Researcher: A phenylalanine on a loop near the N-terminus stands out in this site, among hydrophobic side chains and several lysines. The target is a DUF2384 domain-containing protein from Gammaproteobacteria, possibly just one domain of it.

Target sequence: METLKFDFIKVVSGGLITNNSNALEEITVATTGLKASSIFLLSKSLGWEQKLIAKTIGTTTRTLERHVKERKRLGINLSQNALEVARLSSIGISYFGDVKRWNEWLNTAHTQFDGKAPKEFLHTIRGRELIKRIINGLEYGFTA

Starting minibinder, 73 residues: MSIREALEELEKKVEELINKEAKLYYEAERIAKKLGKGSKSSRYLQLIMFNIIMIEVELDNIEDIIEEILEEQ

Predicted structure:
């Protein structure tokens, strides 16, 4: 049991969907909106600081805290970004083996990221696509 | 005792469970830090910690349902 799958989609969706849920189920959840409290639970499960998760999905810690206090759901854009980050993290942990190794890779400067750490690119769609492509290349031996 | 008061008491007990599972999370984290990085035991402890988070997700869901009922009162 070296690699049990960590289902961060299940965390961030409050258990409504999983990594195995179909696209229509995911769209429905994103349209309804994720709970802001689920964003903080995702952050905790990843071992990330709240500032990192907030920046990654395109908001601030203060905005998320306000949504928690008011029990308001996130809009579709923030919800979709959070689901994408959860899926990317599931991929990352699947390759690297555990949360600590995933985080170490995210925090380490790489030439493939112009000498910067991959975490600096988490907040953009193209950055997340680049991270995913590079992990896929590592897994299958492809060069960037 | 009113239904509202009973629901508020139930919610208080859910919050107490949330506090207890949070302490359980930190205990598992401390044990994981003492084990070598990448060891099999350390990975199992990370899975334990993940499952503790899933318990908190369910308790948060329960709390949301209680709050929905209270808003109807």
């Amino acid at each position: 049991m070296e690699t049990l799958k960590f289902d961060f989609i299940k965390v961030v969706s409050g258990g409504l969907i999983t990594n195995n849920s179909n696209a229509l189920e995911e769209i429905t959840v994103a349209t309804t909106g994720l709970k802001a409290s689920s964003i903080f639970l995702l952050s905790k499960s990843l071992g990330w600081e709240q500032k990192l998760i907030a920046k990654t999905i395109g908001t601030t810690t203060r905005t998320l805290e306000r949504h928690v206090k008011e029990r308001k759901r996130l809009g579709i854009n923030l919800s979709q970004n959070a689901l994408e980050v959860a899926r990317l993290s599931s991929i990352g942990i699947s390759y690297f083996g555990d949360v600590k190794r995933w985080n170490e890779w995210l925090n380490t400067a790489h030439t493939q990221f112009d000498g910067k750490a991959p975490k600096e690119f988490l907040h953009t769609i193209r950055g997340r696509e680049l991270i995913k492509r590079i992990i896929n290349g590592l897994e299958y031996g492809f060069t960037a | 005792m009113s239904i509202r008061e009973a629901l508020e008491e139930l919610e208080k007990k859910v919050e107490e469970l949330i506090n207890k599972e949070a302490k359980l999370y930190y205990e598992a984290e401390r044990i994981a830090k003492k084990l070598g990085k990448g060891s099999k035991s350390s990975r199992y402890l990370q899975l334990i910690m993940f499952n503790i988070i899933m318990i908190e997700v369910e308790l948060d869901n329960i709390e949301d349902i209680i709050e929905e009922i209270l808003e109807e009162q």

How do the two meet?

Modeller: Every structure and outcome here is computed, and none is measured. The binder's second helix lays F50, I53, M54 and V57 across a patch that includes that phenylalanine, the target's F6, along with V11 and S45. Further along, the binder's D60 and D64 pair with the target's K35, while its K37 pairs with the target's E104. Each mutant alters the binder and is compared with the working design, the best so far.

Researcher: What does I53K do?

Modeller: It is predicted to be severely damaging. The binder's I53 rests against the target's K44 and S45, and with lysine there the complex cannot be modelled reliably. Putting a positive charge in a sheltered spot beside another lysine is probably costly.

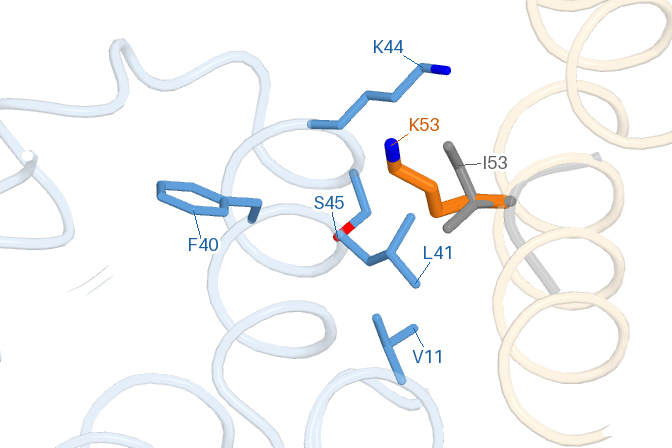
I53K is overlaid on the earlier pose near the target's V11, L41, K44 and S45, with the old side chain gray, the new one orange and target residues blue. These views use one predicted model apiece and draw its polar contacts as dashes; some don't hold up in repeat predictions, and the text doesn't count them.

Researcher: And E67Y?

Modeller: This is predicted to be highly advantageous, and becomes the working design. Both side chains lie against the target's R71, but an aromatic ring offers arginine a broad face, which may explain the gain. Elsewhere, the binder's Q46 adds hydrogen bonds to the target's D98 and the backbone of K100.

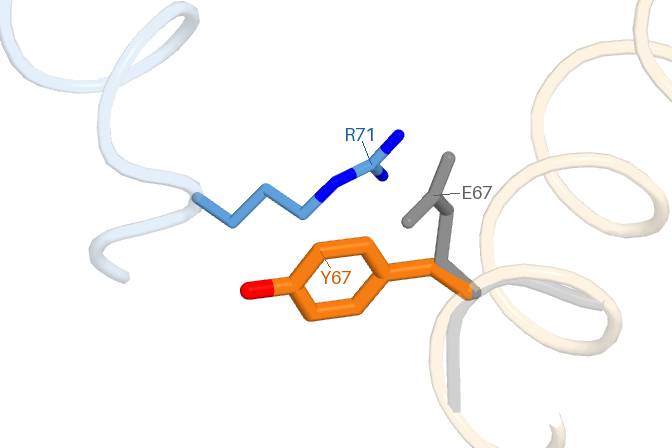
E67Y is shown beside the target's R71.

Researcher: How about Y25F+R43K+D60H?

Modeller: The combination is predicted to be damaging. F25 still leans on the target's K44 but lacks tyrosine's hydrogen bond to its backbone. Position 43, which only grazes the target's G97 and D98 as arginine, now puts a positive charge near its R101. H60 gives up aspartate's salt bridge to the target's K35 and hydrogen bond to S37. That loss is a plausible cause, though the three effects cannot be separated.

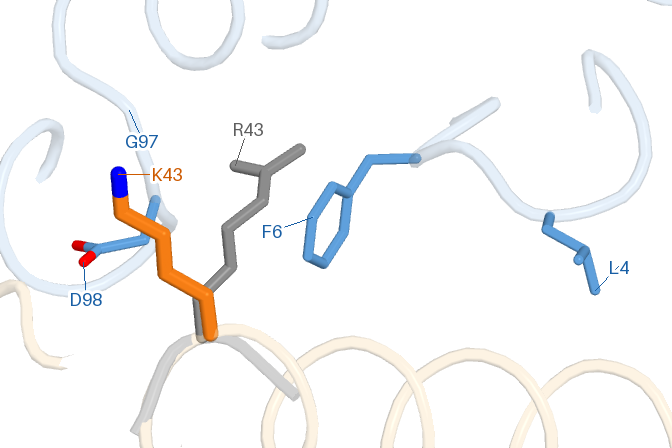
R43K is shown with the target's L4, F6, G97 and D98.

Researcher: What happens with Y25F+K40R+E56L?

Modeller: These are predicted to be advantageous, and all three are carried forward. L56 gives up glutamate's salt bridge to the target's K44 but stays against L41, a natural partner for leucine. F25 again loses its hydrogen bond, and position 40 has no lasting contact either way. The binder's Y26 now hydrogen-bonds to the target's K44 and its I53 reaches V11, while Q46 drops its two new bonds and L47 eases off the target's F6. Better hydrophobic packing may outweigh the losses.

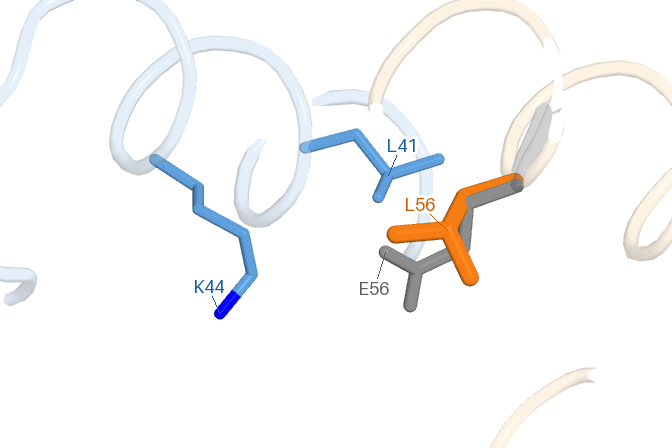
E56L is shown near the target's L41 and K44.

Researcher: What about F25T+L47S+M54K?

Modeller: Heavily damaging, the prediction says. T25 keeps contact with the target's K44 and even hydrogen-bonds to it, while S47 loses leucine's faint touch on F6. Position 54 moves from the target's K10 to F6. I suspect a lysine is unwelcome so near K10 and the hydrophobic patch, but it is one of three changes.

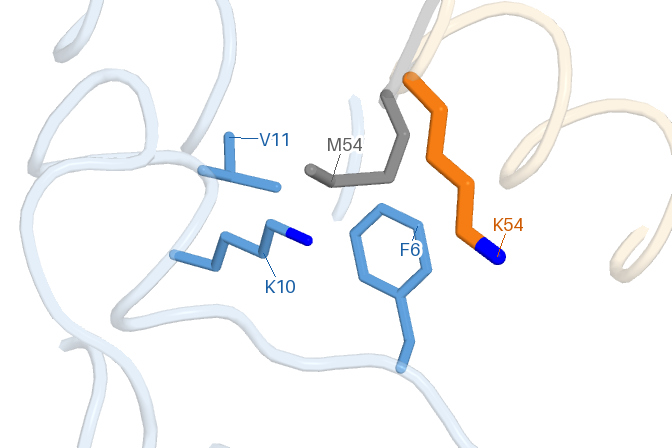
M54K is shown with the target's F6, K10 and V11.

Researcher: And Y44Q+Q46W+D60E?

Modeller: That mutant is predicted to be tolerated, with no clear change, so the working design stays. The binder's Q44 loses tyrosine's contact with the target's M1. W46 trades a hydrogen bond to the backbone of the target's V99 for packing against F6, G47 and V99. E60 keeps the bond to the target's S37 but not the K35 salt bridge. The added packing may offset the lost polar contacts.

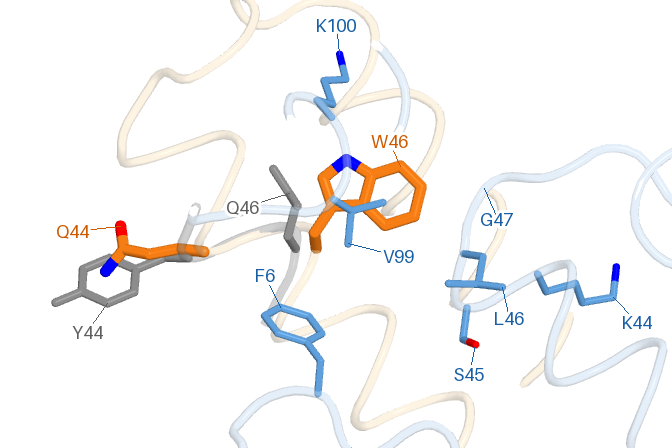
Q46W and Y44Q are shown with target residues including F6, G47, V99 and K100.

Researcher: How does K33R+R40N+D60K fare?

Modeller: It is predicted to be very damaging. R33 merely brushes the target's K100, and position 40 remains out of contact. The likeliest culprit is K60, which reverses the charge facing the target's K35 and loses both that salt bridge and the hydrogen bond to S37.

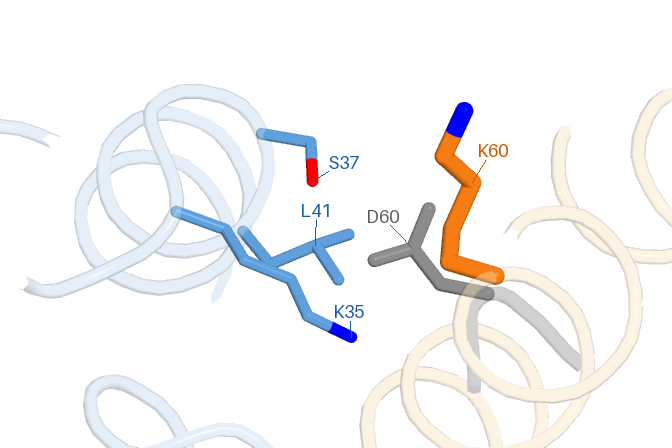
D60K is shown near the target's K35, S37 and L41.

Researcher: What of Q46V alone?

Modeller: Valine here is predicted to be damaging. The binder's glutamine lies against the target's F6 and D98 and hydrogen-bonds to the backbone of V99, whereas valine makes only glancing contact with L4. Since the tryptophan mutant holds its ground without that bond, reach may matter more than polarity.

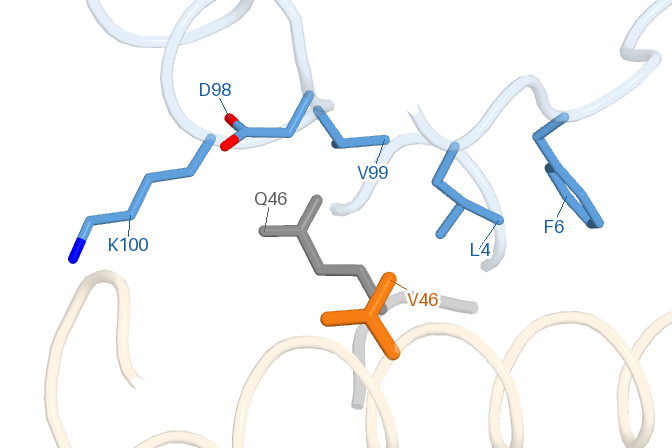
Q46V is shown with the target's L4, F6, D98, V99 and K100.

Researcher: And A32F+R40T+L47A?

Modeller: The three are predicted to be tolerated, without benefit, and are not kept. Where alanine has no stable contact, F32 rests on the target's K100 and hydrogen-bonds to it through the backbone, as does the binder's L35. T40 stays clear of the target, and A47 is as marginal as leucine. The contacts do not explain why the additions bring no gain.

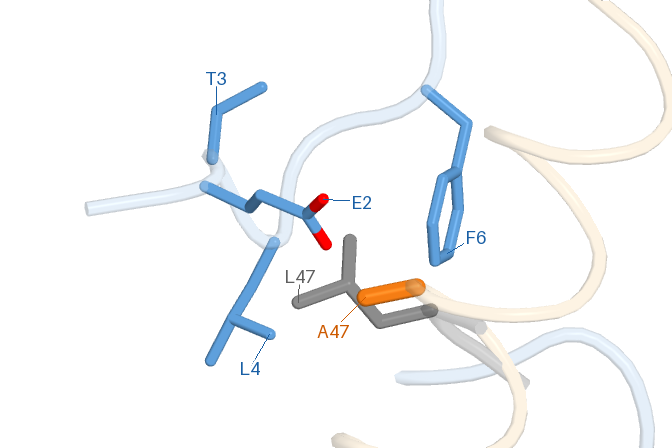
L47A is shown near the target's E2, T3, L4 and F6.

Researcher: What does R43H change?

Modeller: Little overall, as it is predicted to be tolerated, and arginine stays. In the working design, R43 contacts the target's M1 and L4, hydrogen-bonds to the backbones of E2 and G97, and pairs with D98, but sits near the positive R101. Histidine swaps all that for contact with the target's F6. Relief from repulsion, and the return of two hydrogen bonds at the binder's Q46, may compensate.

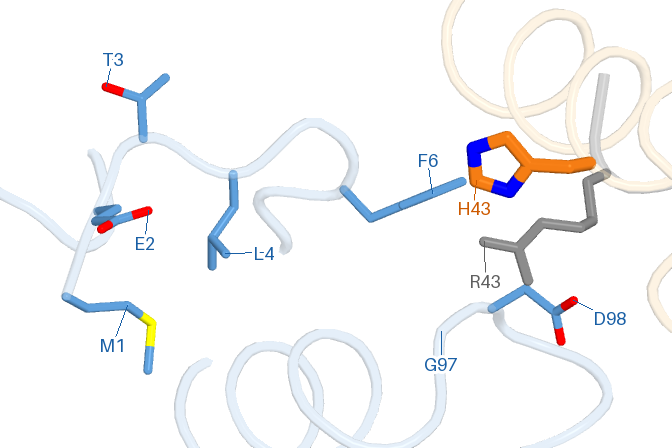
R43H is shown with target residues including M1, L4, F6, G97 and D98.

Researcher: How about F50A+L56R+V57H?

Modeller: Severe damage is predicted, and no dependable binding arrangement emerges. The binder's F50 spans the target's F6, D7, F8, V11 and S45, which alanine cannot do. Arginine replaces the leucine against the target's L41, and histidine the valine against V11, G14 and L41. Any of these could disrupt the hydrophobic center.

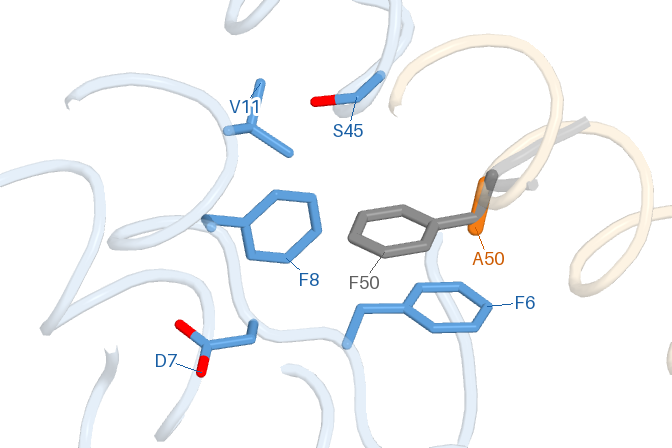
F50A is overlaid on the earlier pose with the target's F6, D7, F8, V11 and S45.

Researcher: And L47K+I53V+L56E?

Modeller: This set is predicted to be tolerated, level with the working design, which stays. K47 rests on the target's F6 and hydrogen-bonds to the backbone of K5. V53 keeps the target's K44 and S45, exchanging V11 for L41. E56 restores the salt bridge to K44, while the binder's Y26 loses its bond to that lysine. Position 56 thus seems able to use either acid or leucine.

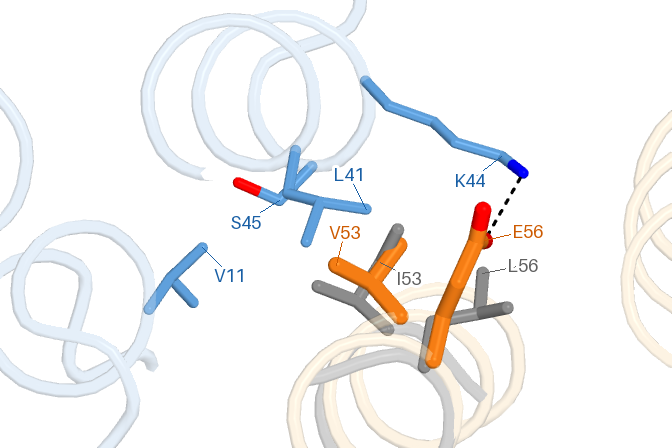
I53V and L56E are shown near the target's V11, L41, K44 and S45.

Researcher: What about K33F?

Modeller: It is predicted to be tolerated, making no real difference, and is not adopted. The lysine has no persistent contact and the ring only skims the target's K100, so there seems little to gain or lose.

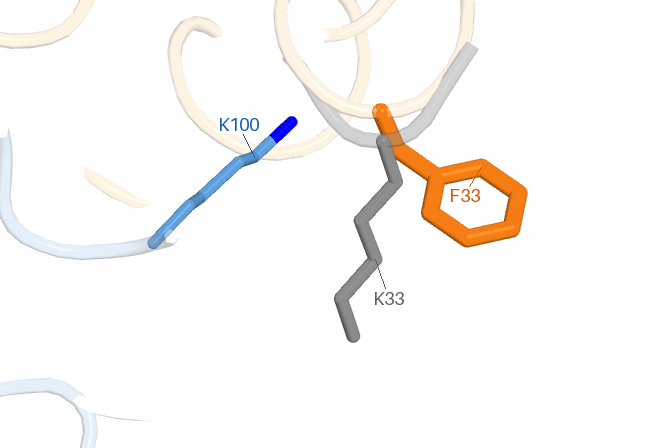
K33F is shown beside the target's K100.

Researcher: And next door, A32D?

Modeller: Aspartate is predicted to be advantageous, and joins the working design. Alanine makes no stable contact, but D32 forms a salt bridge and a backbone hydrogen bond with the target's K100. The binder's L35 backbone and S42 also bond to that lysine. The phenylalanine mutant makes the same backbone bonds without a gain, which suggests that the negative charge matters.

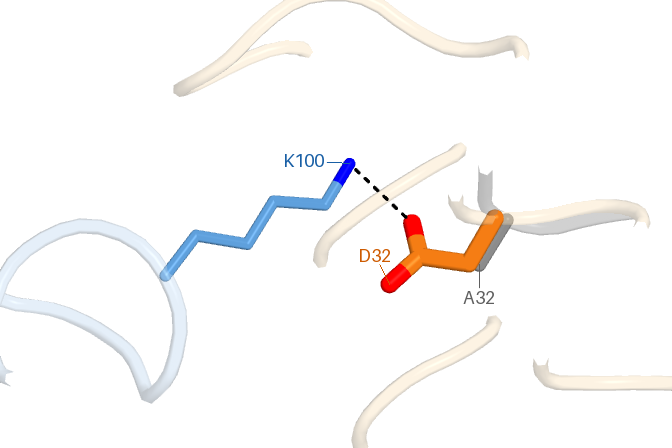
A32D is shown beside the target's K100.

Researcher: What comes of E5D+A22D+L47T?

Modeller: Together they are predicted to be advantageous, and all are kept. D22 adds a salt bridge to the target's K44 where alanine offers nothing. Position 5 stays away from the target, and T47 makes lighter contact than leucine with its L4 and F6. The binder's D32 and L56 also settle against the target's K100 and K44, respectively. The salt bridge is an appealing explanation, but this mutant does not isolate it.

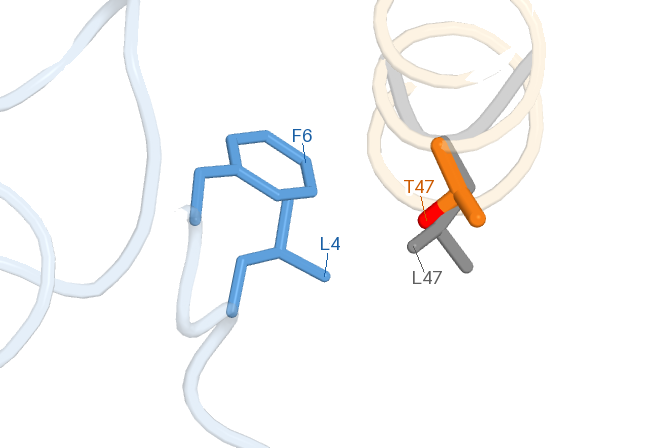
L47T is shown near the target's L4 and F6.

Researcher: How does F25N+F50I+I53V do?

Modeller: It is predicted to be strongly damaging. N25 still touches the target's K44, and V53 keeps isoleucine's partners. I50, however, holds only the target's F6, losing D7, F8 and V11. Valine at 53 appears in a tolerated mutant, so suspicion falls mainly on position 50, although the lost ring at 25 may contribute.

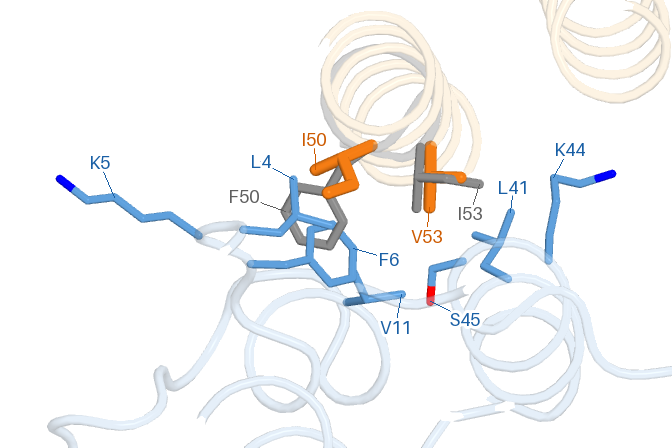
I53V and F50I are shown with target residues including F6, V11, K44 and S45.

Researcher: What does R43H do in this background?

Modeller: Again it is predicted to be tolerated, with no advantage, so arginine remains. Histidine lies against the target's E2, L4 and D98, replacing the D98 salt bridge with a hydrogen bond. Weaker attraction may be balanced by less repulsion from the target's R101.

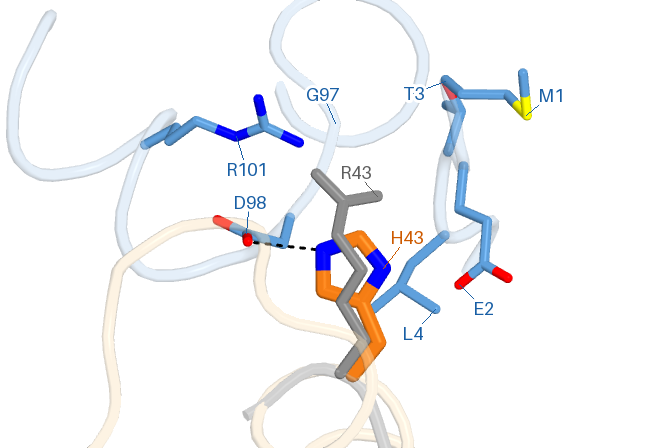
R43H is shown with target residues including E2, L4, D98 and R101.

Researcher: And D22N?

Modeller: The amide is predicted to be tolerated, with about the same result, and D22 is retained. N22 loses the salt bridge and hardly reaches the target's K44. So that bridge seems dispensable, and probably does not by itself explain the gain from E5D+A22D+L47T.

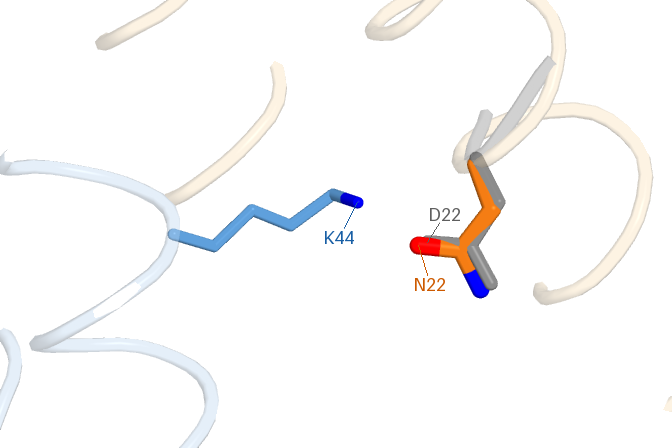
D22N is shown beside the target's K44.

Researcher: Which design is best overall?

Modeller: The one carrying E5D+A22D+Y25F+A32D+K40R+L47T+E56L+E67Y. It is predicted to bind far better than the start, with a confidently modelled interface.

Final sequence: MSIRDALEELEKKVEELINKEDKLFYEAERIDKKLGKGSRSSRYLQTIMFNIIMILVELDNIEDIIYEILEEQ

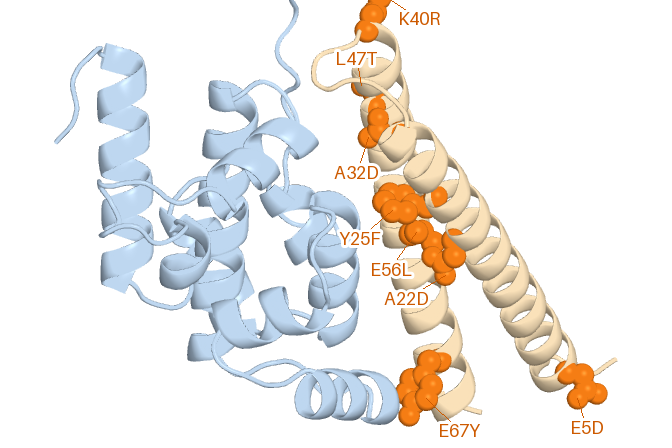
The final complex is shown with the target pale blue, the binder pale orange and side chains that differ from the start as orange spheres.

Researcher: What does this target want from a binder?

Modeller: The predictions favor a hydrophobic center: phenylalanine at binder position 50 over the target's F6, F8 and V11, supported by nonpolar residues at 53, 54 and 57. Around it, they favor acids facing the target's positive charges, with D32 at K100, and D60 and D64 at K35. They also favor tyrosine at 67 against the target's R71, and a side chain at 46 long enough to reach its F6 and V99. Binder positions 22, 33, 40, 43 and 47 look more forgiving.

The clearest things to avoid are lysine at 53 and valine at 46. Mutants that shrink F50, put lysine at 54 or remove the acid at 60 are also predicted to bind worse, though each of those changes comes with others.